# Side-chain swaps in a minibinder against a Sulfitobacter DUF309 protein

The surface our binder covers is a largely helical face of a DUF309 domain-containing protein from Sulfitobacter, where tryptophans and leucines lie among charged side chains and loops line the edges. The binder, 76 residues long, lays two helices across it.

Target sequence, possibly one domain of the protein: MPPYAYVPGQNARHPEDWFDQIKGSVTSGMSASALAQTQAFQAGLAYLKAGYFWECHEVLEAVWLQTPQETPEREMVQAFIQLANAQLKVRMNRPKAARRLCGIVQDHLQHLSGKGAILGQRPEDVQMILDEVRITLQ

Starting binder: DKEKQFKKLWKQLRKIKRQIEDQGDDEAYDQYWDLRPQLQAAFQGKDFEAFKELAEQIMQQLQQFLQQQQQQQQKQ

Computed backbone of the complex, before any changes:
Amino acid sequence: MPPYAYVPGQNARHPEDWFDQIKGSVTSGMSASALAQTQAFQAGLAYLKAGYFWECHEVLEAVWLQTPQETPEREMVQAFIQLANAQLKVRMNRPKAARRLCGIVQDHLQHLSGKGAILGQRPEDVQMILDEVRITLQ
Amino acid sequence: DKEKQFKKLWKQLRKIKRQIEDQGDDEAYDQYWDLRPQLQAAFQGKDFEAFKELAEQIMQQLQQFLQQQQQQQQKQ
């Protein structure tokens, strides 16, 4: 776990290479099952839960880069990234940006509806998180 | 080798992303994420020249956008 959650404009950026080892857990050609087991994906989920939103998006970007185009895996990782970004904008006191990002997440979840678990994650569980964020933005 | 050249360009794009994050510019941040799928497609297709050209276009667009926002703030 990083020593603090980075919030742009409010505290110091982490050292440039802090996440390099975690990001290196993702390599080209990985299956969906392998991507779900990477240190980067698991850390990203833990960061999101713990309120490390910038850190979540940073490590999940490495996972997203290796997802195949036009797959549920790519859309699920993108949904998590933008959900983290929306919550980051809430902390930055940017509610209009947060609402726009929540809309993007909602579009992703709509496309994932009925597909079951993707990378071990259910779209319904992500929807519950999104709903909580949207309530704070009312 | 081409993989090293891809990594170099990704690093340059990360510098621009960090500038956008530091300025807190929501529109530049959204544009960065809107353009990322095209970069991923070129990266997965292993077309280094397409990736380089697209990356340079994106970097130029974001730098112009950041400069325009700074000029608007100075005029306020």

Every structure and every effect on binding here is a computed guess, presumably reasonable, and none is measured. Each round makes one swap in the best design so far and is judged against that design.

## Round 1: Glu21→Met

How does Glu21→Met look for binding?

Prediction: Promising; binding improves.

In the binder's first helix, Glu21 forms a salt bridge with target Arg13 and hydrogen-bonds to and rests against target Trp54. Methionine gives these up and lies against target His57, while binder Arg18 picks up target Trp54 and Glu58. A flexible, nonpolar chain probably suits this aromatic spot better than a charge does. Met21 is carried forward.

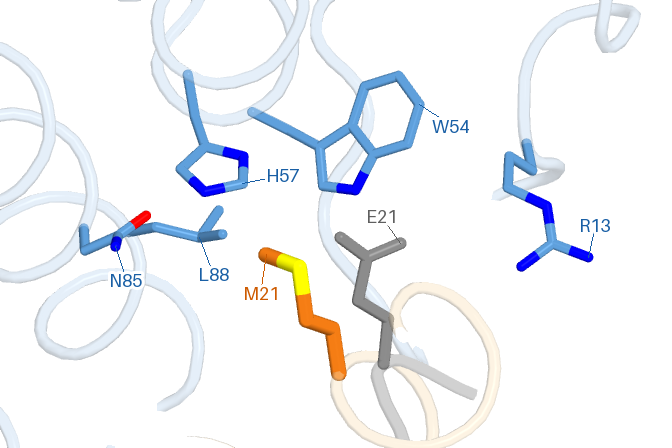
Glu21→Met near target Arg13, Trp54 and His57, with the old side chain gray, the new one orange and target residues blue. Throughout, dashed lines are the polar contacts of just the one model drawn; the text goes by what most predictions agree on, which may be fewer bonds.

## Round 2: Asp22→Glu

Is the Asp22→Glu variant worse at binding than the best design so far?

Prediction: No, it is much better.

Next door, binder Asp22 has a hydrogen bond to target Tyr6 and a salt bridge to target Arg13. Glutamate keeps these and also nestles against the target's Tyr6, Pro8 and Trp54, and binder Met21 now reaches Trp54 too. The extra methylene seems to add packing at no cost to the polar bonds. Glu22 stays.

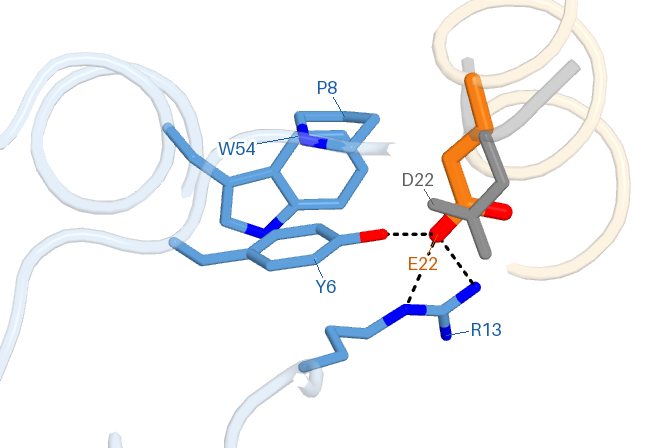
Asp22→Glu with target Tyr6, Pro8, Arg13 and Trp54.

## Round 3: Met21→Lys

Is binding lower or higher after Met21→Lys?

Prediction: Much lower, with no reliable placement of the binder.

Binder Met21 sits against target Trp54 and His57, with a backbone hydrogen bond to target Lys89. We cannot trust any contacts for the lysine, but a positive charge is plausibly unwelcome among these rings and so near Lys89. We keep methionine.

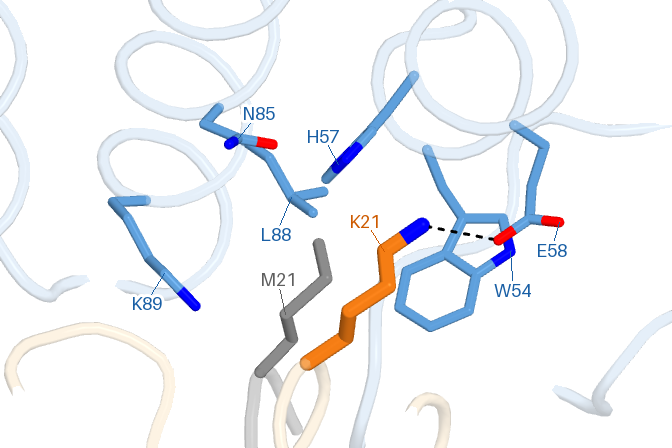
Met21→Lys with target Trp54, His57 and Lys89.

## Round 4: Asp26→Gln

How would you characterise the impact of Asp26→Gln on the bound state?

Prediction: The bound state is strongly destabilised.

Early in the binder's second helix, Asp26 forms a salt bridge with target Arg100. Glutamine touches the target's Arg100 and Leu101 but has no charge to pair. The binder also shifts, and its Arg18 loses target Glu58. The missing charge may be responsible, though the movement blurs the cause. Asp26 remains.

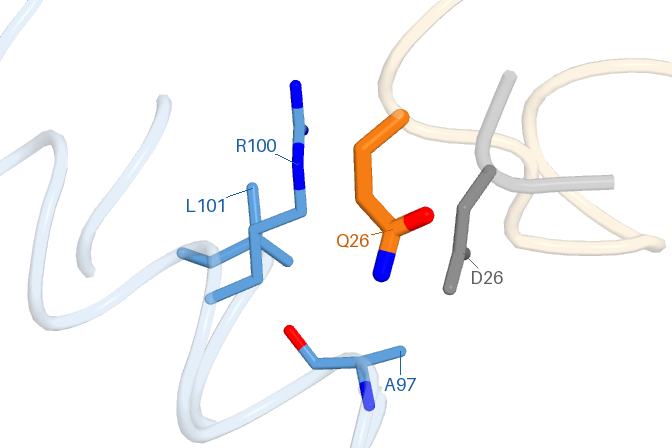
Asp26→Gln with target Ala97, Arg100 and Leu101.

## Round 5: Glu22→Ser

How does binding look with Glu22→Ser?

Prediction: Very poor; binding deteriorates sharply.

Serine at this first-helix position keeps only a contact with target Pro8, surrendering the glutamate's hold on target Tyr6, Arg13 and Trp54. Taken with aspartate, this suggests that the site wants both negative charge and reach. We keep Glu22.

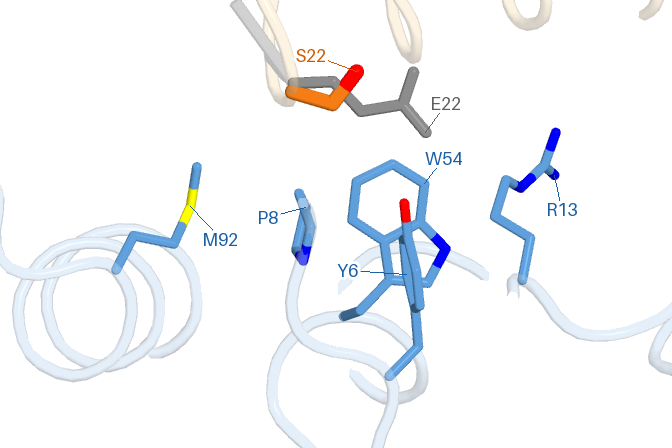
Glu22→Ser with target Tyr6, Pro8, Arg13 and Trp54.

## Round 6: Arg18→Lys

Does the Arg18→Lys variant bind worse than the best design so far?

Prediction: No, they are comparable.

Arg18, in the binder's first helix, pairs with target Glu16 and Glu58 and leans on target Trp54, but also lies near the positive target residues Arg13 and Lys23. Lysine preserves the salt bridges and the Trp54 contact and is still close to Arg13, so the chemistry changes little. Arg18 stays.

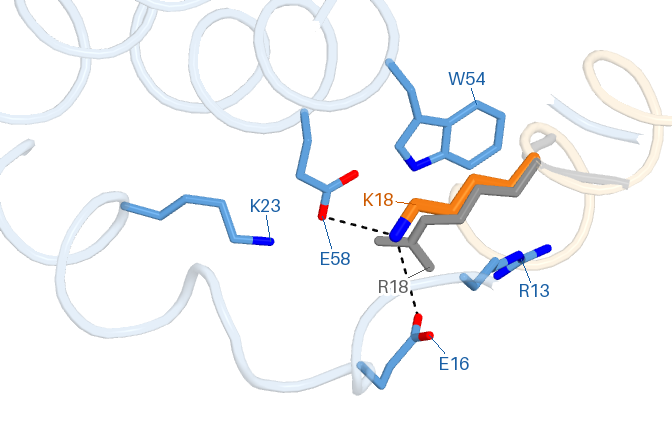
Arg18→Lys with target Arg13, Glu16, Lys23, Trp54 and Glu58.

## Round 7: Arg18→Ala

After Arg18→Ala, is binding lower or higher?

Prediction: Neither; it is essentially the same.

Alanine retains only the contact with target Trp54. The salt bridges to target Glu16 and Glu58 vanish, but so does the crowding of like charges. Attraction and repulsion may roughly cancel here, so a salt bridge in a model need not mean a net benefit. With nothing gained, Arg18 is retained.

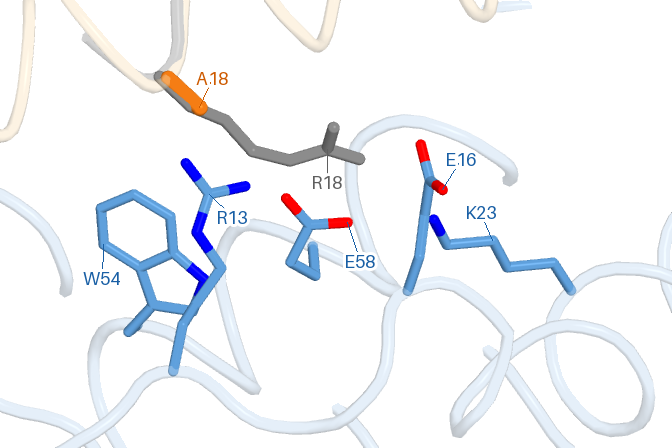
Arg18→Ala with target Arg13, Glu16, Lys23, Trp54 and Glu58.

## Round 8: Pro37→Glu

What does Pro37→Glu do to the bound state?

Prediction: It destabilises it greatly.

Pro37, in the binder's second helix, only grazes target Trp64 and Arg74. Glutamate gains a salt bridge to Arg74, while binder Arg36 loses its own to target Glu61. That trade hardly explains so large a drop; perhaps proline shapes the helix in a way that positions its neighbours. Pro37 stays.

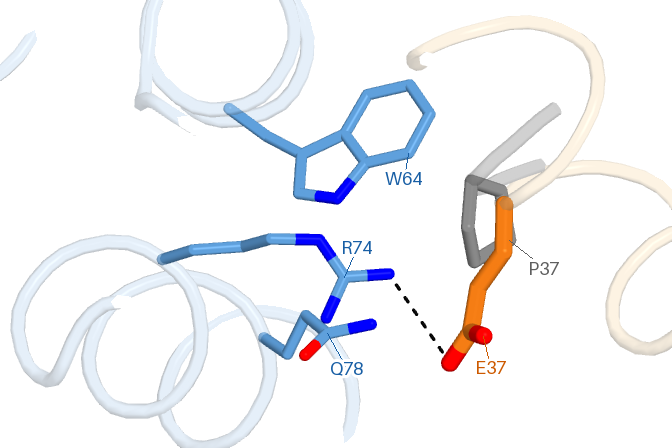
Pro37→Glu with target Trp64, Arg74 and Gln78.

## Round 9: Gln44→Glu

What is the outlook for binding with Gln44→Glu?

Prediction: Poor; binding falls a long way.

Further along the second helix, binder Gln44 hydrogen-bonds to target Gln69 and to the backbone of target Leu65 and Thr67. Glutamate merely brushes target Gln66, and the binder shifts. An amide can donate hydrogen bonds to backbone carbonyls and a carboxylate cannot, which is the likely reason. We keep Gln44.

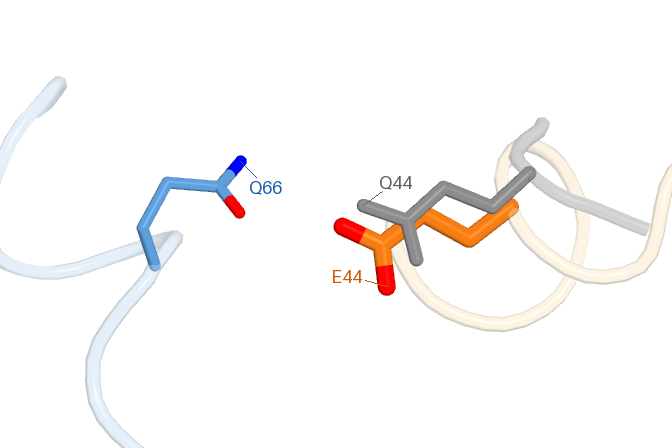
Gln44→Glu near target Gln66, with the old binder laid onto the new pose.

## Round 10: Arg36→Asn

Is Arg36→Asn worse for binding than the best design so far?

Prediction: Yes, worse.

From the second helix, binder Arg36 lies along target Trp64 and pairs with target Glu61. Asparagine scarcely reaches Trp64 and makes no salt bridge, and binder Asp26 loses target Arg100 as well. A short, neutral side chain appears unable to do the job of a long, positive one. The swap is dropped.

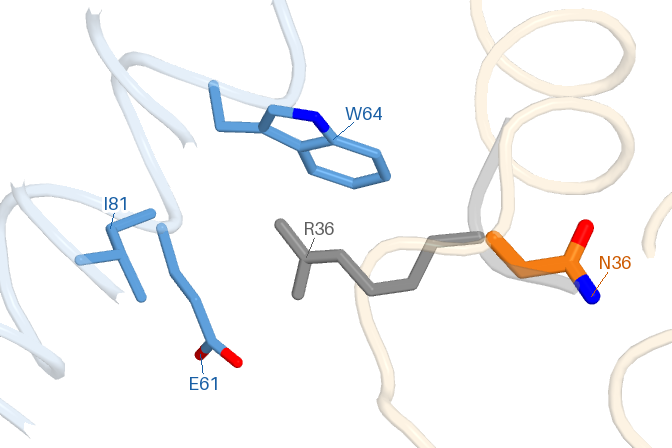
Arg36→Asn with target Glu61, Trp64 and Ile81.

## Round 11: Gln40→Asn

Does Gln40→Asn leave binding lower or higher?

Prediction: Far lower.

A turn further on, binder Gln40 hydrogen-bonds to the backbone of target Trp64 and Thr67 and to the side chains of target Thr67 and Arg74. Asparagine still touches Trp64 but makes none of these bonds, and the binder's Asp26 again lets go of target Arg100. The same amide, one methylene shorter, apparently falls short of its partners. Gln40 remains.

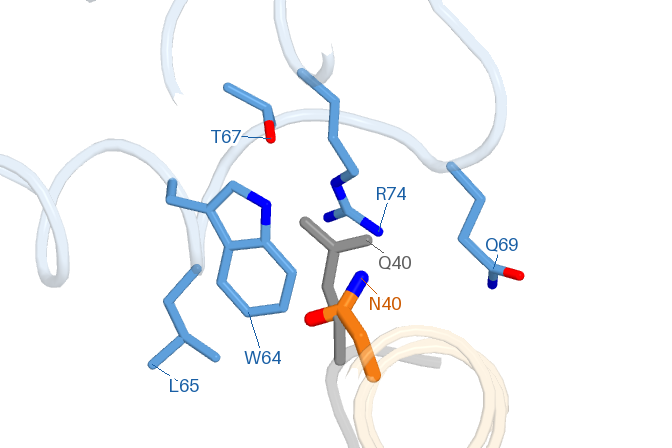
Gln40→Asn with target Trp64, Thr67 and Arg74.

## Round 12: Met21→Ser

How would you describe the effect of Met21→Ser on the bound state?

Prediction: The bound state is much less stable.

Back in the first helix, serine abandons methionine's packing against target Trp54 and His57 and only skims target Pro8, Lys89 and Met92. Binder Glu22 loses Trp54 too. A small polar group probably leaves this site underfilled. Met21 stays.

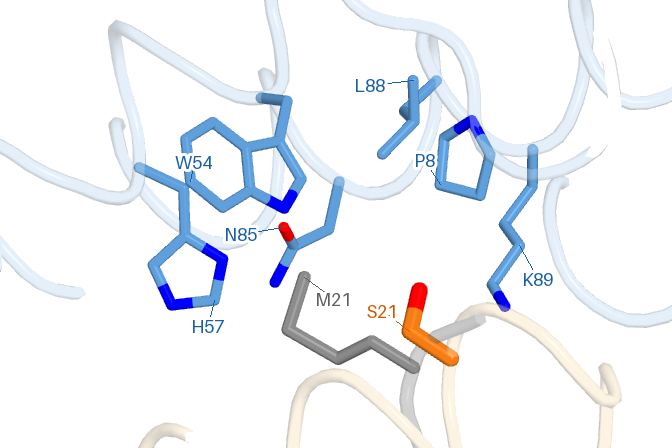
Met21→Ser with target Pro8, Trp54, His57 and Lys89.

## Round 13: Asp26→Asn

How does Asp26→Asn look for binding?

Prediction: Poor; binding weakens greatly.

Asparagine has nearly aspartate's shape, yet it loses the salt bridge and hardly meets target Arg100. Nearby in the second helix, binder Tyr29 loses its hydrogen bonds to target Gln82 and Asn85. Since both neutral amides fare badly, we can infer that negative charge matters on this basic part of the target. We keep Asp26.

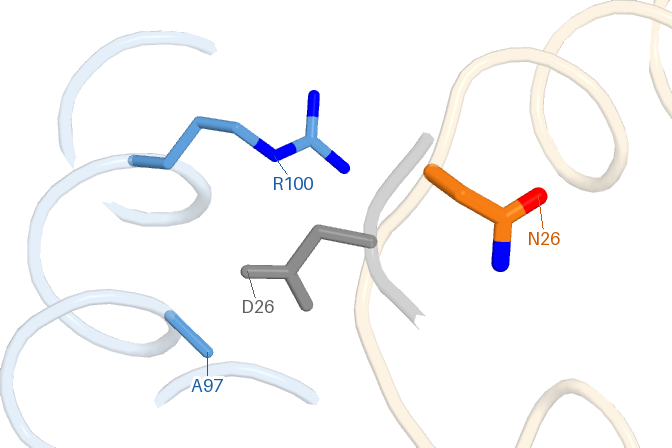
Asp26→Asn with target Ala97 and Arg100.

## Round 14: Met21→Gln

Is the Met21→Gln variant a weaker binder than the best design so far?

Prediction: Yes, much weaker.

Glutamine is about as long as methionine, but only brushes target Trp54 and His57 where methionine packs. Binder Glu22 also loses Trp54, and binder Asp26 its salt bridge to target Arg100. Glutamate, lysine, serine and glutamine all trail methionine, suggesting that length must come with nonpolar character. Met21 is retained.

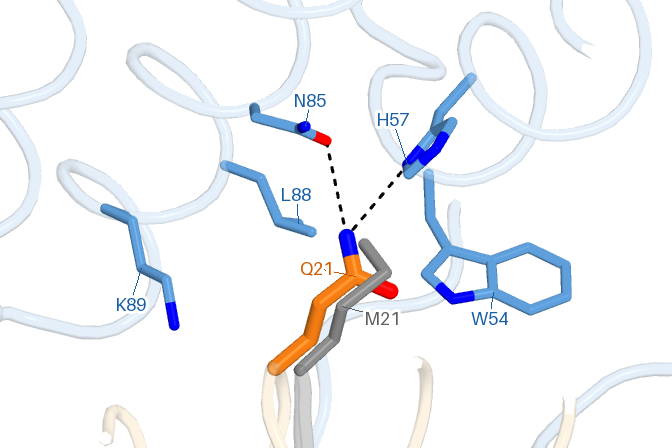
Met21→Gln with target Trp54, His57, Asn85 and Lys89.

## Round 15: Gln40→Arg

Is binding lower or higher with Gln40→Arg?

Prediction: Far lower, and the binder's position is uncertain.

With no dependable model of the complex, we cannot say what replaces binder Gln40's hydrogen bonds to target Trp64, Thr67 and Arg74. Arginine may be too long for the site, and it would bring a positive charge toward Arg74. Gln40 stays.

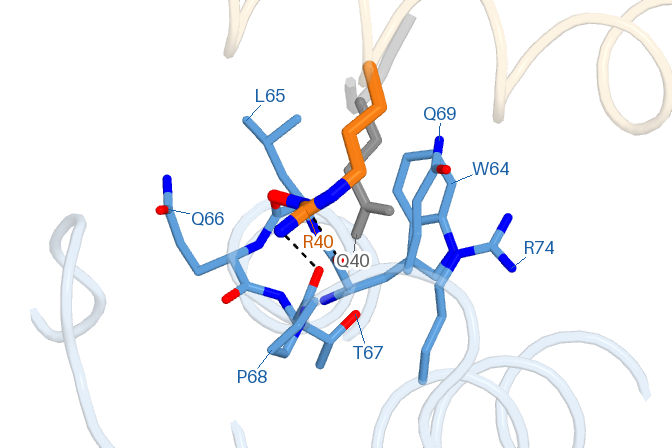
Gln40→Arg with target Trp64, Thr67 and Arg74.

## Round 16: Gln23→His

What impact does Gln23→His have on the bound state?

Prediction: The bound state is essentially unaltered.

At the end of the binder's first helix, glutamine and histidine alike only graze target Arg94, so the position seems peripheral. Binder Asp26 loses its salt bridge to target Arg100 at no apparent cost, which cautions us that this pairing alone may not explain the preference for aspartate. We keep Gln23.

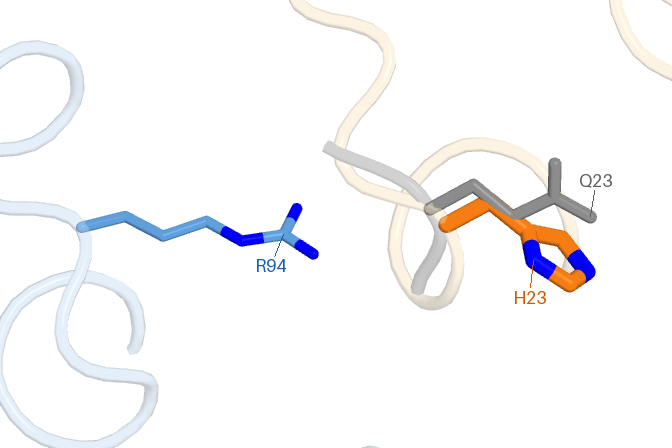
Gln23→His with target Arg94.

## Round 17: Arg36→Lys

How does binding look after Arg36→Lys?

Prediction: Promising; binding strengthens.

Lysine keeps arginine's salt bridge to target Glu61 and its contact with target Trp64. The gains lie elsewhere on the second helix: binder Trp33 now meets Trp64, and binder Gln40 rests against target Leu65 and hydrogen-bonds to its backbone. The slimmer side chain may let the helix settle closer while retaining the reach and charge that asparagine lacks. Lys36 is carried forward.

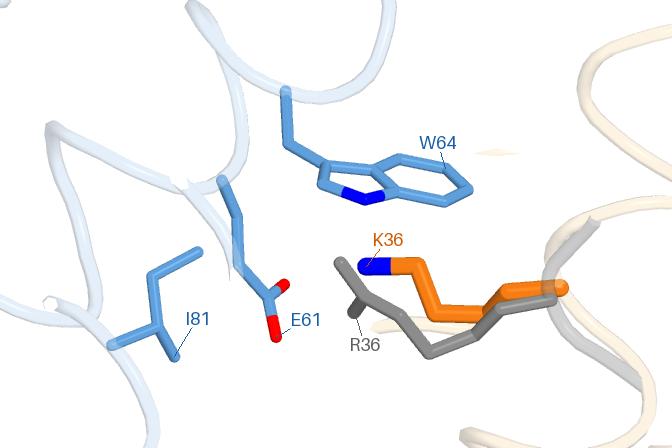
Arg36→Lys with target Glu61, Trp64 and Ile81.

## Round 18: Gln40→Asn

With Lys36 in place, is the Gln40→Asn variant worse at binding than the best design so far?

Prediction: Yes, worse, though by less than in round 11.

This time asparagine holds on to target Trp64, Leu65 and Arg74, including the hydrogen bond to Leu65's backbone. It still loses glutamine's bonds to target Thr67 and the Trp64 backbone, and binder Phe43 slips off Leu65. The surviving bonds may soften the loss, but the shorter amide again seems to lack reach. Gln40 remains.

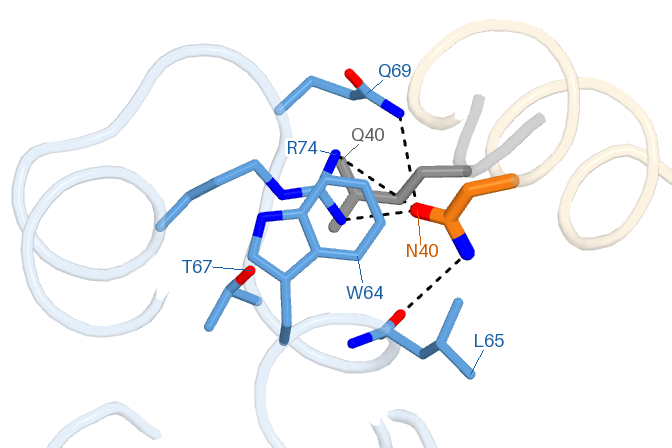
Gln40→Asn in the Lys36 binder, with target Trp64, Leu65, Thr67 and Arg74.

## What this target wants from a binder

The best design overall comes from round 17 and carries Glu21→Met + Asp22→Glu + Arg36→Lys. It is predicted to bind far better than the starting binder, with a confidently modelled interface.

Final binder: DKEKQFKKLWKQLRKIKRQIMEQGDDEAYDQYWDLKPQLQAAFQGKDFEAFKELAEQIMQQLQQFLQQQQQQQQKQ

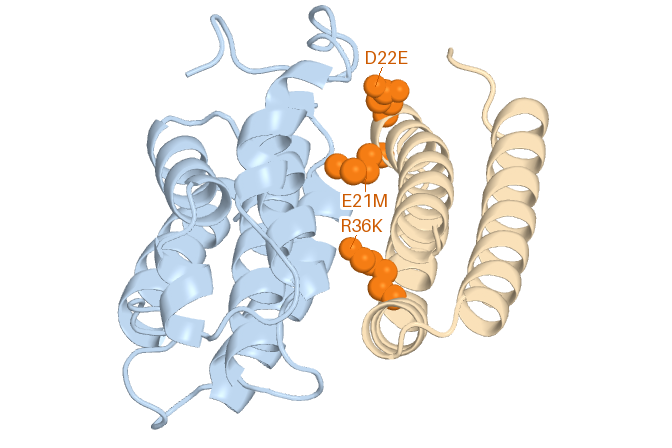
The whole final complex, with the target pale blue, the binder pale orange and the side chains that differ from the start as orange spheres.

On the binder's first helix, the predictions favor a long nonpolar side chain, methionine, at position 21 against target Trp54 and His57. At 22 they favor glutamate, which reaches target Tyr6, Pro8, Arg13 and Trp54. Positions 18 and 23 tolerate the swaps tried.

On the second helix, they favor lysine at 36 for target Glu61 and Trp64, and glutamine at 40 and 44 to hydrogen-bond to the target backbone around Leu65 and Thr67. They also prefer Asp26 and Pro37, for less clear reasons; in the final model it is binder Asp30 that pairs with target Arg100. The binder's aromatic Trp10, Tyr29, Trp33 and Phe43 supply further packing, but no swap tests them.

The predictions argue against polar or charged side chains at 21, shorter ones at 22, neutral amides at 26, asparagine at 36, anything longer or shorter than glutamine among those tried at 40, and glutamate at 37 or 44.